The target is the cell shape determination protein CcmA from Flavobacteriaceae.

Target sequence: MFNSDKKKASGQQDDLVMERNRISKKTTFKGEIISQGDFRIDGTIEGELTTTGKIIIGPDGKVFGKVKCVNADIEGFFDGHLEVKNSLCLKPTAKVSGEVYMESLTVEPGAIFNANCKMLSSIKELNAKTIEAKEERKQDVSEIS

Starting binder: SLEPIFNLQLQIPEDYEGDEYEVEGDGIPSEGQRVRVYLTFEKVKEGDKNVYKTKSRKVVPLN

Predicted complex (target, then binder):
Amino acid sequence: MFNSDKKKASGQQDDLVMERNRISKKTTFKGEIISQGDFRIDGTIEGELTTTGKIIIGPDGKVFGKVKCVNADIEGFFDGHLEVKNSLCLKPTAKVSGEVYMESLTVEPGAIFNANCKMLSSIKELNAKTIEAKEERKQDVSEIS
Amino acid sequence: SLEPIFNLQLQIPEDYEGDEYEVEGDGIPSEGQRVRVYLTFEKVKEGDKNVYKTKSRKVVPLN
Repeated sequence: MFNSDKKKASGQQDDLVMERNRISKKTTFKGEIISQGDFRIDGTIEGELTTTGKIIIGPDGKVFGKVKCVNADIEGFFDGHLEVKNSLCLKPTAKVSGEVYMESLTVEPGAIFNANCKMLSSIKELNAKTIEAKEERKQDVSEIS
Repeated sequence: SLEPIFNLQLQIPEDYEGDEYEVEGDGIPSEGQRVRVYLTFEKVKEGDKNVYKTKSRKVVPLN
């Protein structure tokens, strides 16, 4: 009985998601979801969600637990372990905490991110963009710290 | 994975308009090697708004 079978009137948004699943605002799901589709979360998830698709946490959405996905847009709340293989985007109302693994992070002003994280992307342009750090003689006594 | 895990506290002010934003985080030590991680974000236009997207990351050893 804990599946995402409520895709009623909101199906008018089909051009946004090819194989979408939606957790509606008044729904709390507890358990595990394994999918290949996209998810729009406007309610509460407590547990695990694994997909090869995109996750969208709406402004009222709350997710506690473990999420693995390829791309994520967060307007609401996440606390737990989040793995995003490509891009994580935080909207102004987002609050994200816990552990976060991602390749790329995009932040809109206002979003709150407080997590232990790891960047999974390859290193690029680091040498050209770290001139101010190099000017500190590579010691721990820099004004940056 | 070869990259360090680091603690990051990030909130770009709502009225911030700079072309770049830099934030630092502390590496989670695993064998006493302390590091500091610097993330630089560049302002990018996406649709009607400006957002800040990771541009570069630098890991600096601490003594």

All structures and binding outcomes described here were computed, not measured.

## Variant 1

The binder was mutated from E to K at position 3 and E to Y at position 22. E3, in a loop, lay against target K118, while E22 had no steady contact. With both mutations in place, the binder was predicted to fall far behind the parent sequence, meaning the best design so far. No reliable complex emerged, so charge repulsion from target K118 remained only a possible cause. Both mutations were dropped.

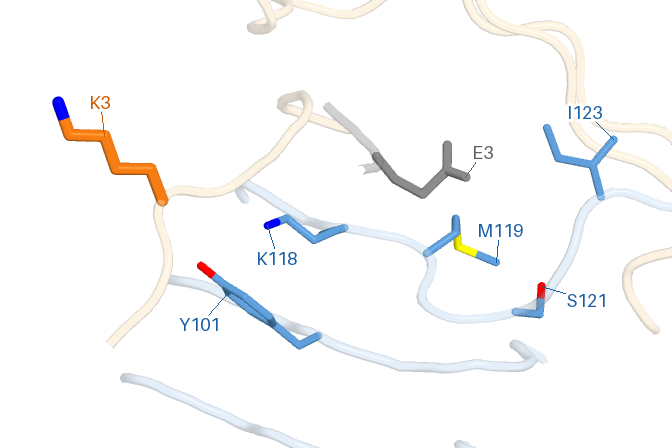
E to K at position 3, overlaid on the parent's pose near target K118 and M119, with the old side chain gray, the new orange and target residues blue. Only one of the repeated predictions is pictured each time, with dashes for its possible hydrogen bonds; some don't hold up in repeat predictions, and the text doesn't count them.

## Variant 2

Next came I to Q at position 28 and R to K at position 57. Binder I28 grazed target N116, and R57 rested on target M119. For this pair, the prediction was tighter binding. The new residues made the same contacts, leaving the gain unexplained. Both mutations entered the parent sequence.

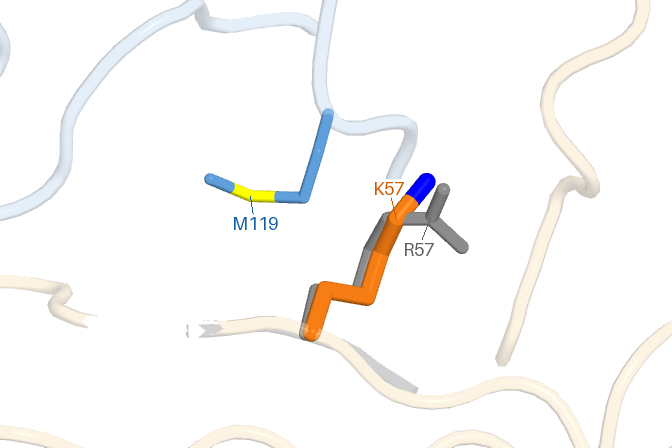
R to K at position 57 beside target M119, with the old binder overlaid on the new pose.

## Variant 3

P to D at position 29 and K to Q at position 58 replaced strand residues with no steady target contact. Once they were introduced, the design became a tighter binder in the model. Q58 met target L126, although binder I5 left target N116 and binder I12 left target V107. The new packing may have helped, but neither mutation was tested alone. Both were carried forward.

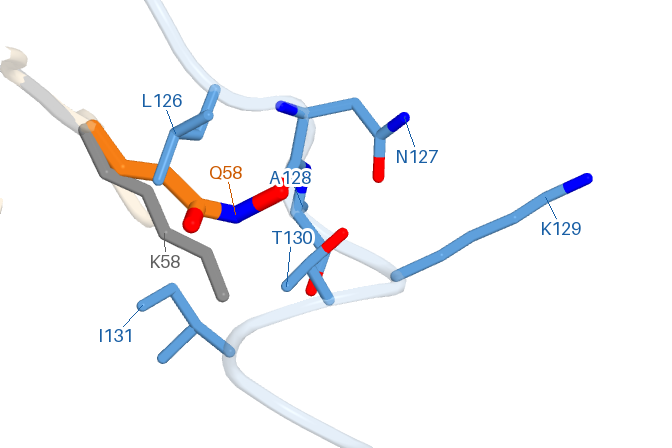
K to Q at position 58 near target L126, with the old binder overlaid on the new pose.

## Variant 4

This variant combined E to F at position 14 with V to I at position 59. The binder's loop residue E14 skimmed target P109 and G110; V59 had no regular partner. Against the target, the pair made for essentially unchanged predicted binding. F14 settled onto both those residues and I59 reached target E125, but binder K57 lost target M119, perhaps offsetting the gains. Neither mutation was kept.

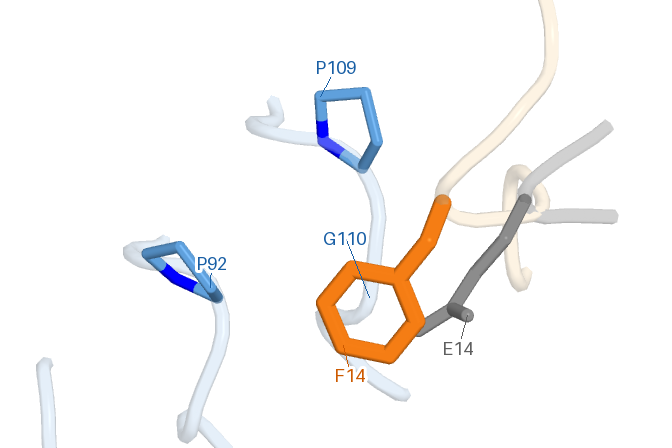
E to F at position 14 beside target P109 and G110.

## Variant 5

The mutations were N to Y at position 50 and T to L at position 54. Binder N50 brushed target P109, while T54 contacted target L105 and M119 and hydrogen-bonded to the L105 backbone. Against the parent sequence, the variant was predicted roughly to tie, and was set aside. Y50 stayed peripheral. L54 lost the side-chain hydrogen bond but retained the backbone pairing and packing, suggesting that the hydroxyl was dispensable.

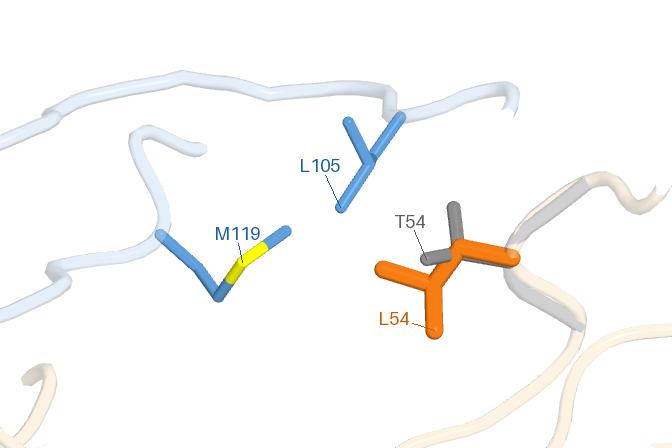
T to L at position 54 near target L105 and M119, with the old binder overlaid on the new pose.

## Variant 6

The binder's first strand received F to I at position 6 and N to H at position 7. F6 lay against target C117 and M119, and N7 hydrogen-bonded to target N116. With these mutations, the complex was expected to be about as stable as before. I6 lost M119 but preserved the backbone bond to C117, while H7 bonded to target N114 and N116. Intact strand pairing may explain the tolerance. The parent sequence stood.

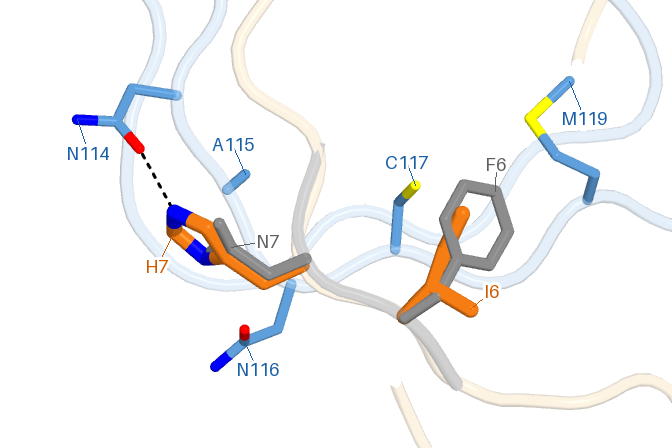
F to I at position 6 and N to H at position 7, with target N114, N116, C117 and M119.

## Variant 7

A binder loop took I to M at position 12 and E to Q at position 14. I12 touched target P109 and shared a backbone hydrogen bond with target G110; E14 grazed both. With these in place, the modelled binder appeared to match the parent sequence, which was retained. M12 traded its contacts for target V107, and Q14 leaned on P109, possibly compensating.

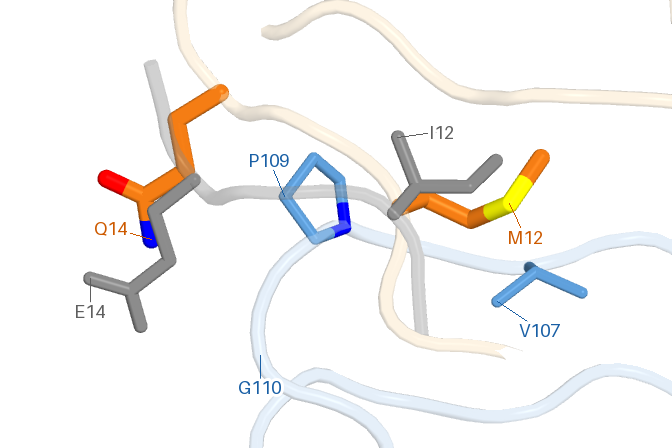
I to M at position 12 and E to Q at position 14, with target V107, P109 and G110.

## Variant 8

Q to L at position 9 accompanied T to M at position 54. Binder Q9 rested on target N114, and T54 on target L105 and M119. For this pair, predicted binding was much like the parent's. L9 still met N114, while M54 shifted its packing from L105 to target S104. Its surviving backbone bond to L105 may have been enough. Neither mutation was adopted.

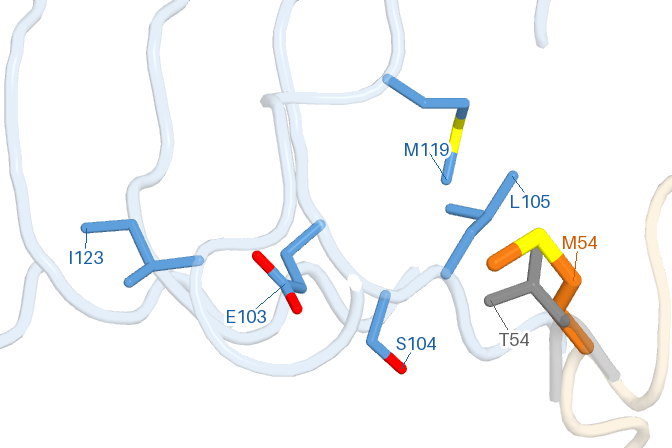
T to M at position 54 near target S104, L105 and M119.

## Variant 9

The binder's fourth strand received S to D at position 56 and Q to A at position 58. S56 lightly touched target I123 and K124, and Q58 contacted target L126. Once mutated, the binder was predicted to be neither clearly tighter nor weaker. D56 met target K124 and L126, and A58 met target L126 and I131, perhaps balancing binder K57's loss of target M119. The parent sequence stayed.

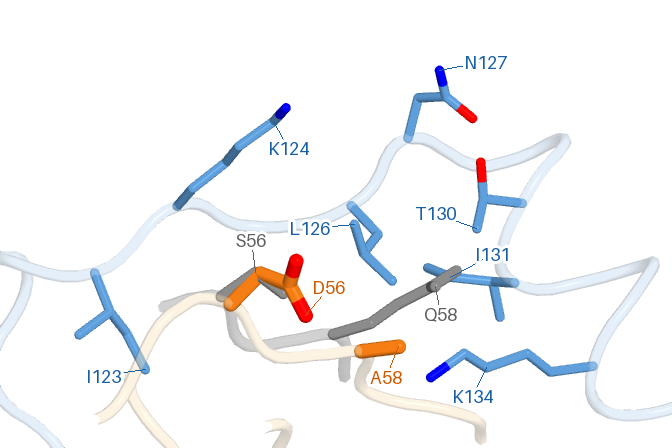
S to D at position 56 and Q to A at position 58, near target K124, L126 and I131.

## Variant 10

Here I to W at position 12 joined T to F at position 54. Binder I12 sat against target P109, and T54 against target L105 and M119. Against the target, the two aromatics made for a worse predicted binder and were discarded. Both preserved their backbone bonds and packing, and W12 added target V107, so the contacts offered no clear explanation. Rigid bulk at either site may have fitted less well than the flexible methionine tolerated earlier.

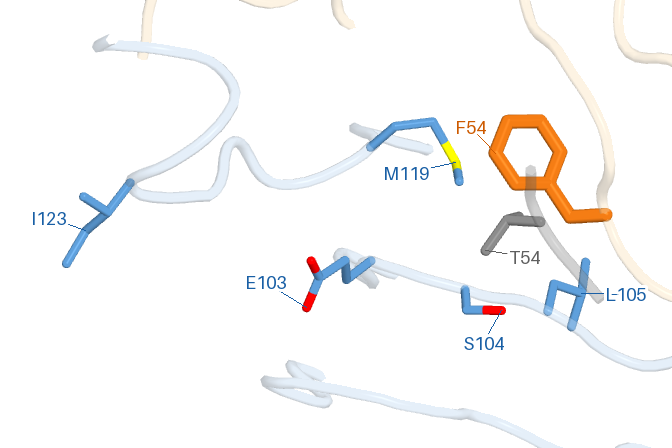
T to F at position 54 near target L105 and M119.

## Variant 11

I to M at position 12 returned, with K to N at position 57. Binder I12 engaged target P109 and G110; K57 touched target M119 and I123 and formed backbone bonds with target K124 and L126. Against the parent sequence, the prediction was a likely tie. M12 again moved to target V107, and N57 only grazed M119 and I123. The contacts did not explain why these losses cost so little. Neither mutation was kept.

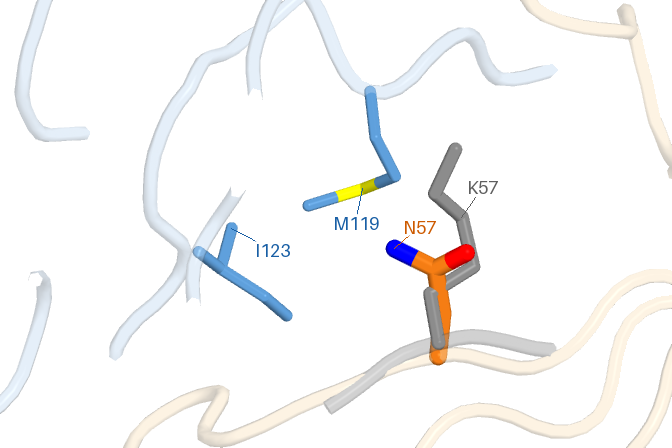
K to N at position 57 near target M119 and I123, with the old binder overlaid on the new pose.

## Variant 12

The mutations were Q to H at position 9 and L to K at position 10. Binder Q9 touched target N114, while L10 lay against target V107 and paired with the backbone of target F113. With both acquired, the complex was expected to be far less stable, and the variant was dropped. H9 added a hydrogen bond to N114; K10 kept the backbone bond but lost V107. Placing a charge on a hydrophobic patch was the likelier cause, though it was not isolated.

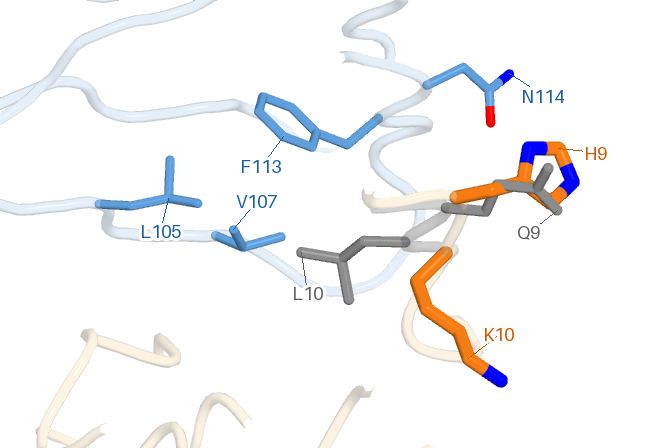
Q to H at position 9 and L to K at position 10, with target V107, F113 and N114.

## Variant 13

Q to S at position 9 and Q to M at position 58 replaced binder residues touching target N114 and L126, respectively. With these in place, the binder appeared to equal the parent sequence in predicted binding. S9 hydrogen-bonded to N114, and M58 held L126 while reaching target K134. Both sites seemed to accept varied chemistry. The parent sequence was retained.

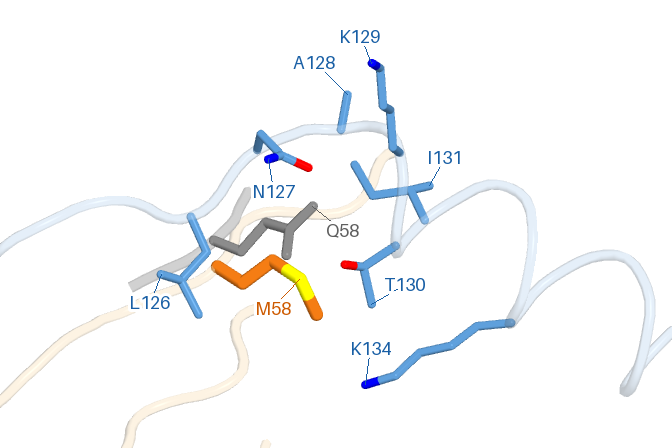
Q to M at position 58 near target L126 and K134.

## Variant 14

This variant paired F to W at position 6 with E to V at position 14. Binder F6 contacted target C117 and M119, and E14 skimmed target P109 and G110. As for binding, the prediction was about level with the parent sequence, which stayed. V14 remained marginal. W6 lost M119 but kept the packing and backbone bond with C117, which apparently sufficed.

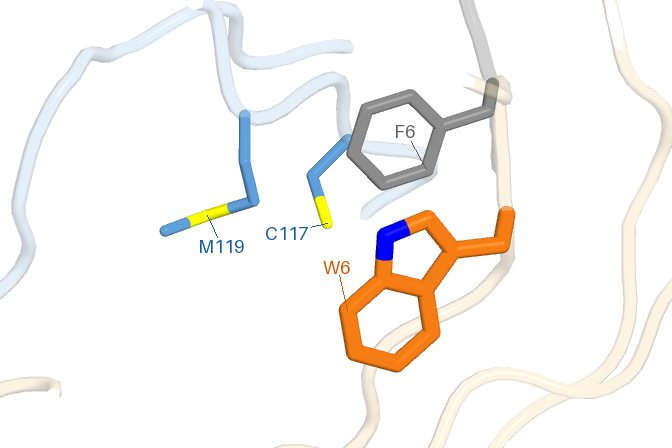
F to W at position 6 beside target C117 and M119.

## Variant 15

L to H at position 39 came with K to E at position 49. Binder L39 brushed target M119 and I123, and K49 formed a salt bridge with target E108. Once these were introduced, the design became a far weaker predicted binder. E49 lost steady contact, H39 pressed on M119, and binder T54 lost its packing against target L105. Repulsion from E108 was a plausible cause, though a polar histidine could also have disturbed hydrophobic packing. Both mutations were rejected.

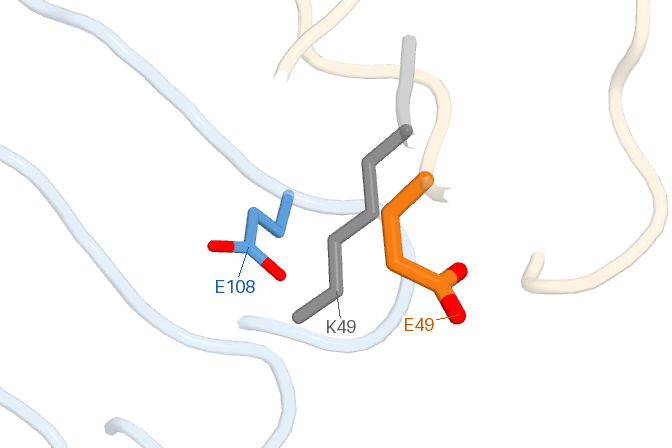
K to E at position 49 with target E108.

## Variant 16

F to W at position 6 was tried with Q to Y at position 11. Binder F6 rested on target C117 and M119, and Q11 on target I112. Against the target, these made for a binder of similar predicted strength. W6 again held C117 without M119, while Y11 covered target G110 and I112, suggesting room for a ring without a clear benefit. Neither was adopted.

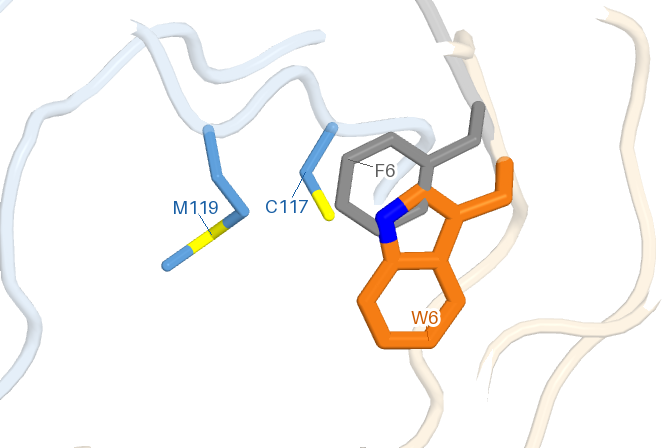
F to W at position 6 with target C117 and M119.

## Variant 17

The mutations were L to E at position 8 and F to V at position 41. Binder L8 nestled against target F113 and C117 and paired with the backbone of target A115; F41 touched target L105. Against the parent sequence, the variant was predicted to lose heavily, and was discarded. No dependable complex could be modelled. Burying a carboxylate, shrinking a hydrophobic side chain, or both may have been responsible.

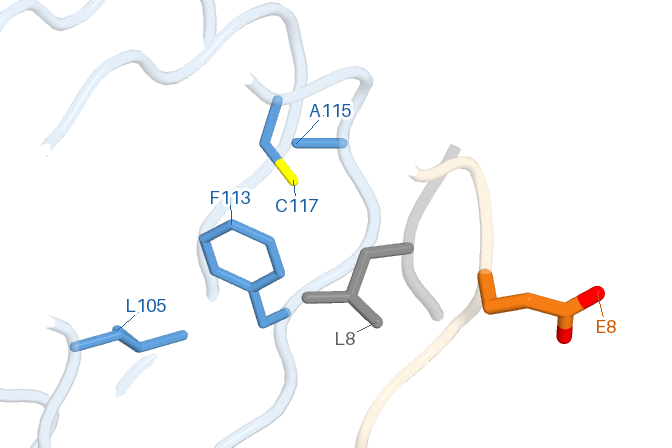
L to E at position 8, overlaid on the parent's pose near target F113, A115 and C117.

## What the predictions favored

The best design was variant 3, predicted to bind far better than the start. It carried I to Q at position 28, P to D at position 29, R to K at position 57 and K to Q at position 58.

Final binder: SLEPIFNLQLQIPEDYEGDEYEVEGDGQDSEGQRVRVYLTFEKVKEGDKNVYKTKSKQVVPLN

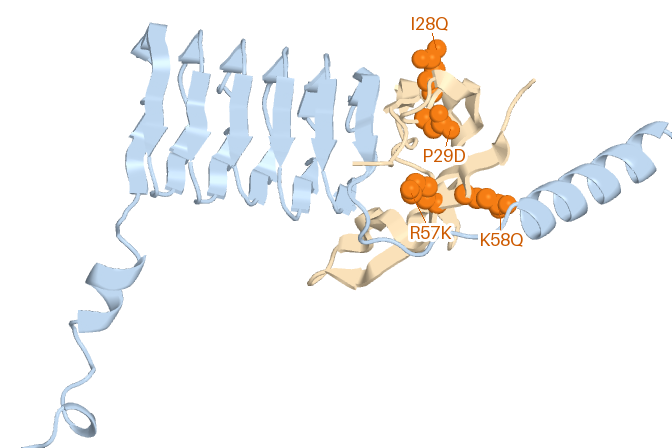
The final complex, with the target pale blue, the binder pale orange and side chains that differ from the start as orange spheres.

The predictions favored a binder that paired its strands with the target's backbone. Binder positions 6, 8 and 10 bonded to target C117, A115 and F113, and positions 52 and 54 to target V107 and L105. Binder K57 and Q58 extended the interface toward target L126, although each arrived with a second mutation and could be replaced at little predicted cost.

The favored side chains were hydrophobic at binder positions 8, 10 and 41, facing target L105, V107, F113 and C117, and positive at position 49, opposite target E108. Position 6 accepted several hydrophobic residues, position 54 accepted threonine, leucine or methionine, and positions 9, 14 and 58 were permissive.

The changes to avoid, all inferred from paired mutations, were charges at binder positions 8 or 10, charge reversals at 3 or 49, and large aromatics at 12 and 54 together. Tyrosine at 22, histidine at 9 or 39 and valine at 41 also remained suspect, since each appeared only in a variant predicted to bind far more weakly.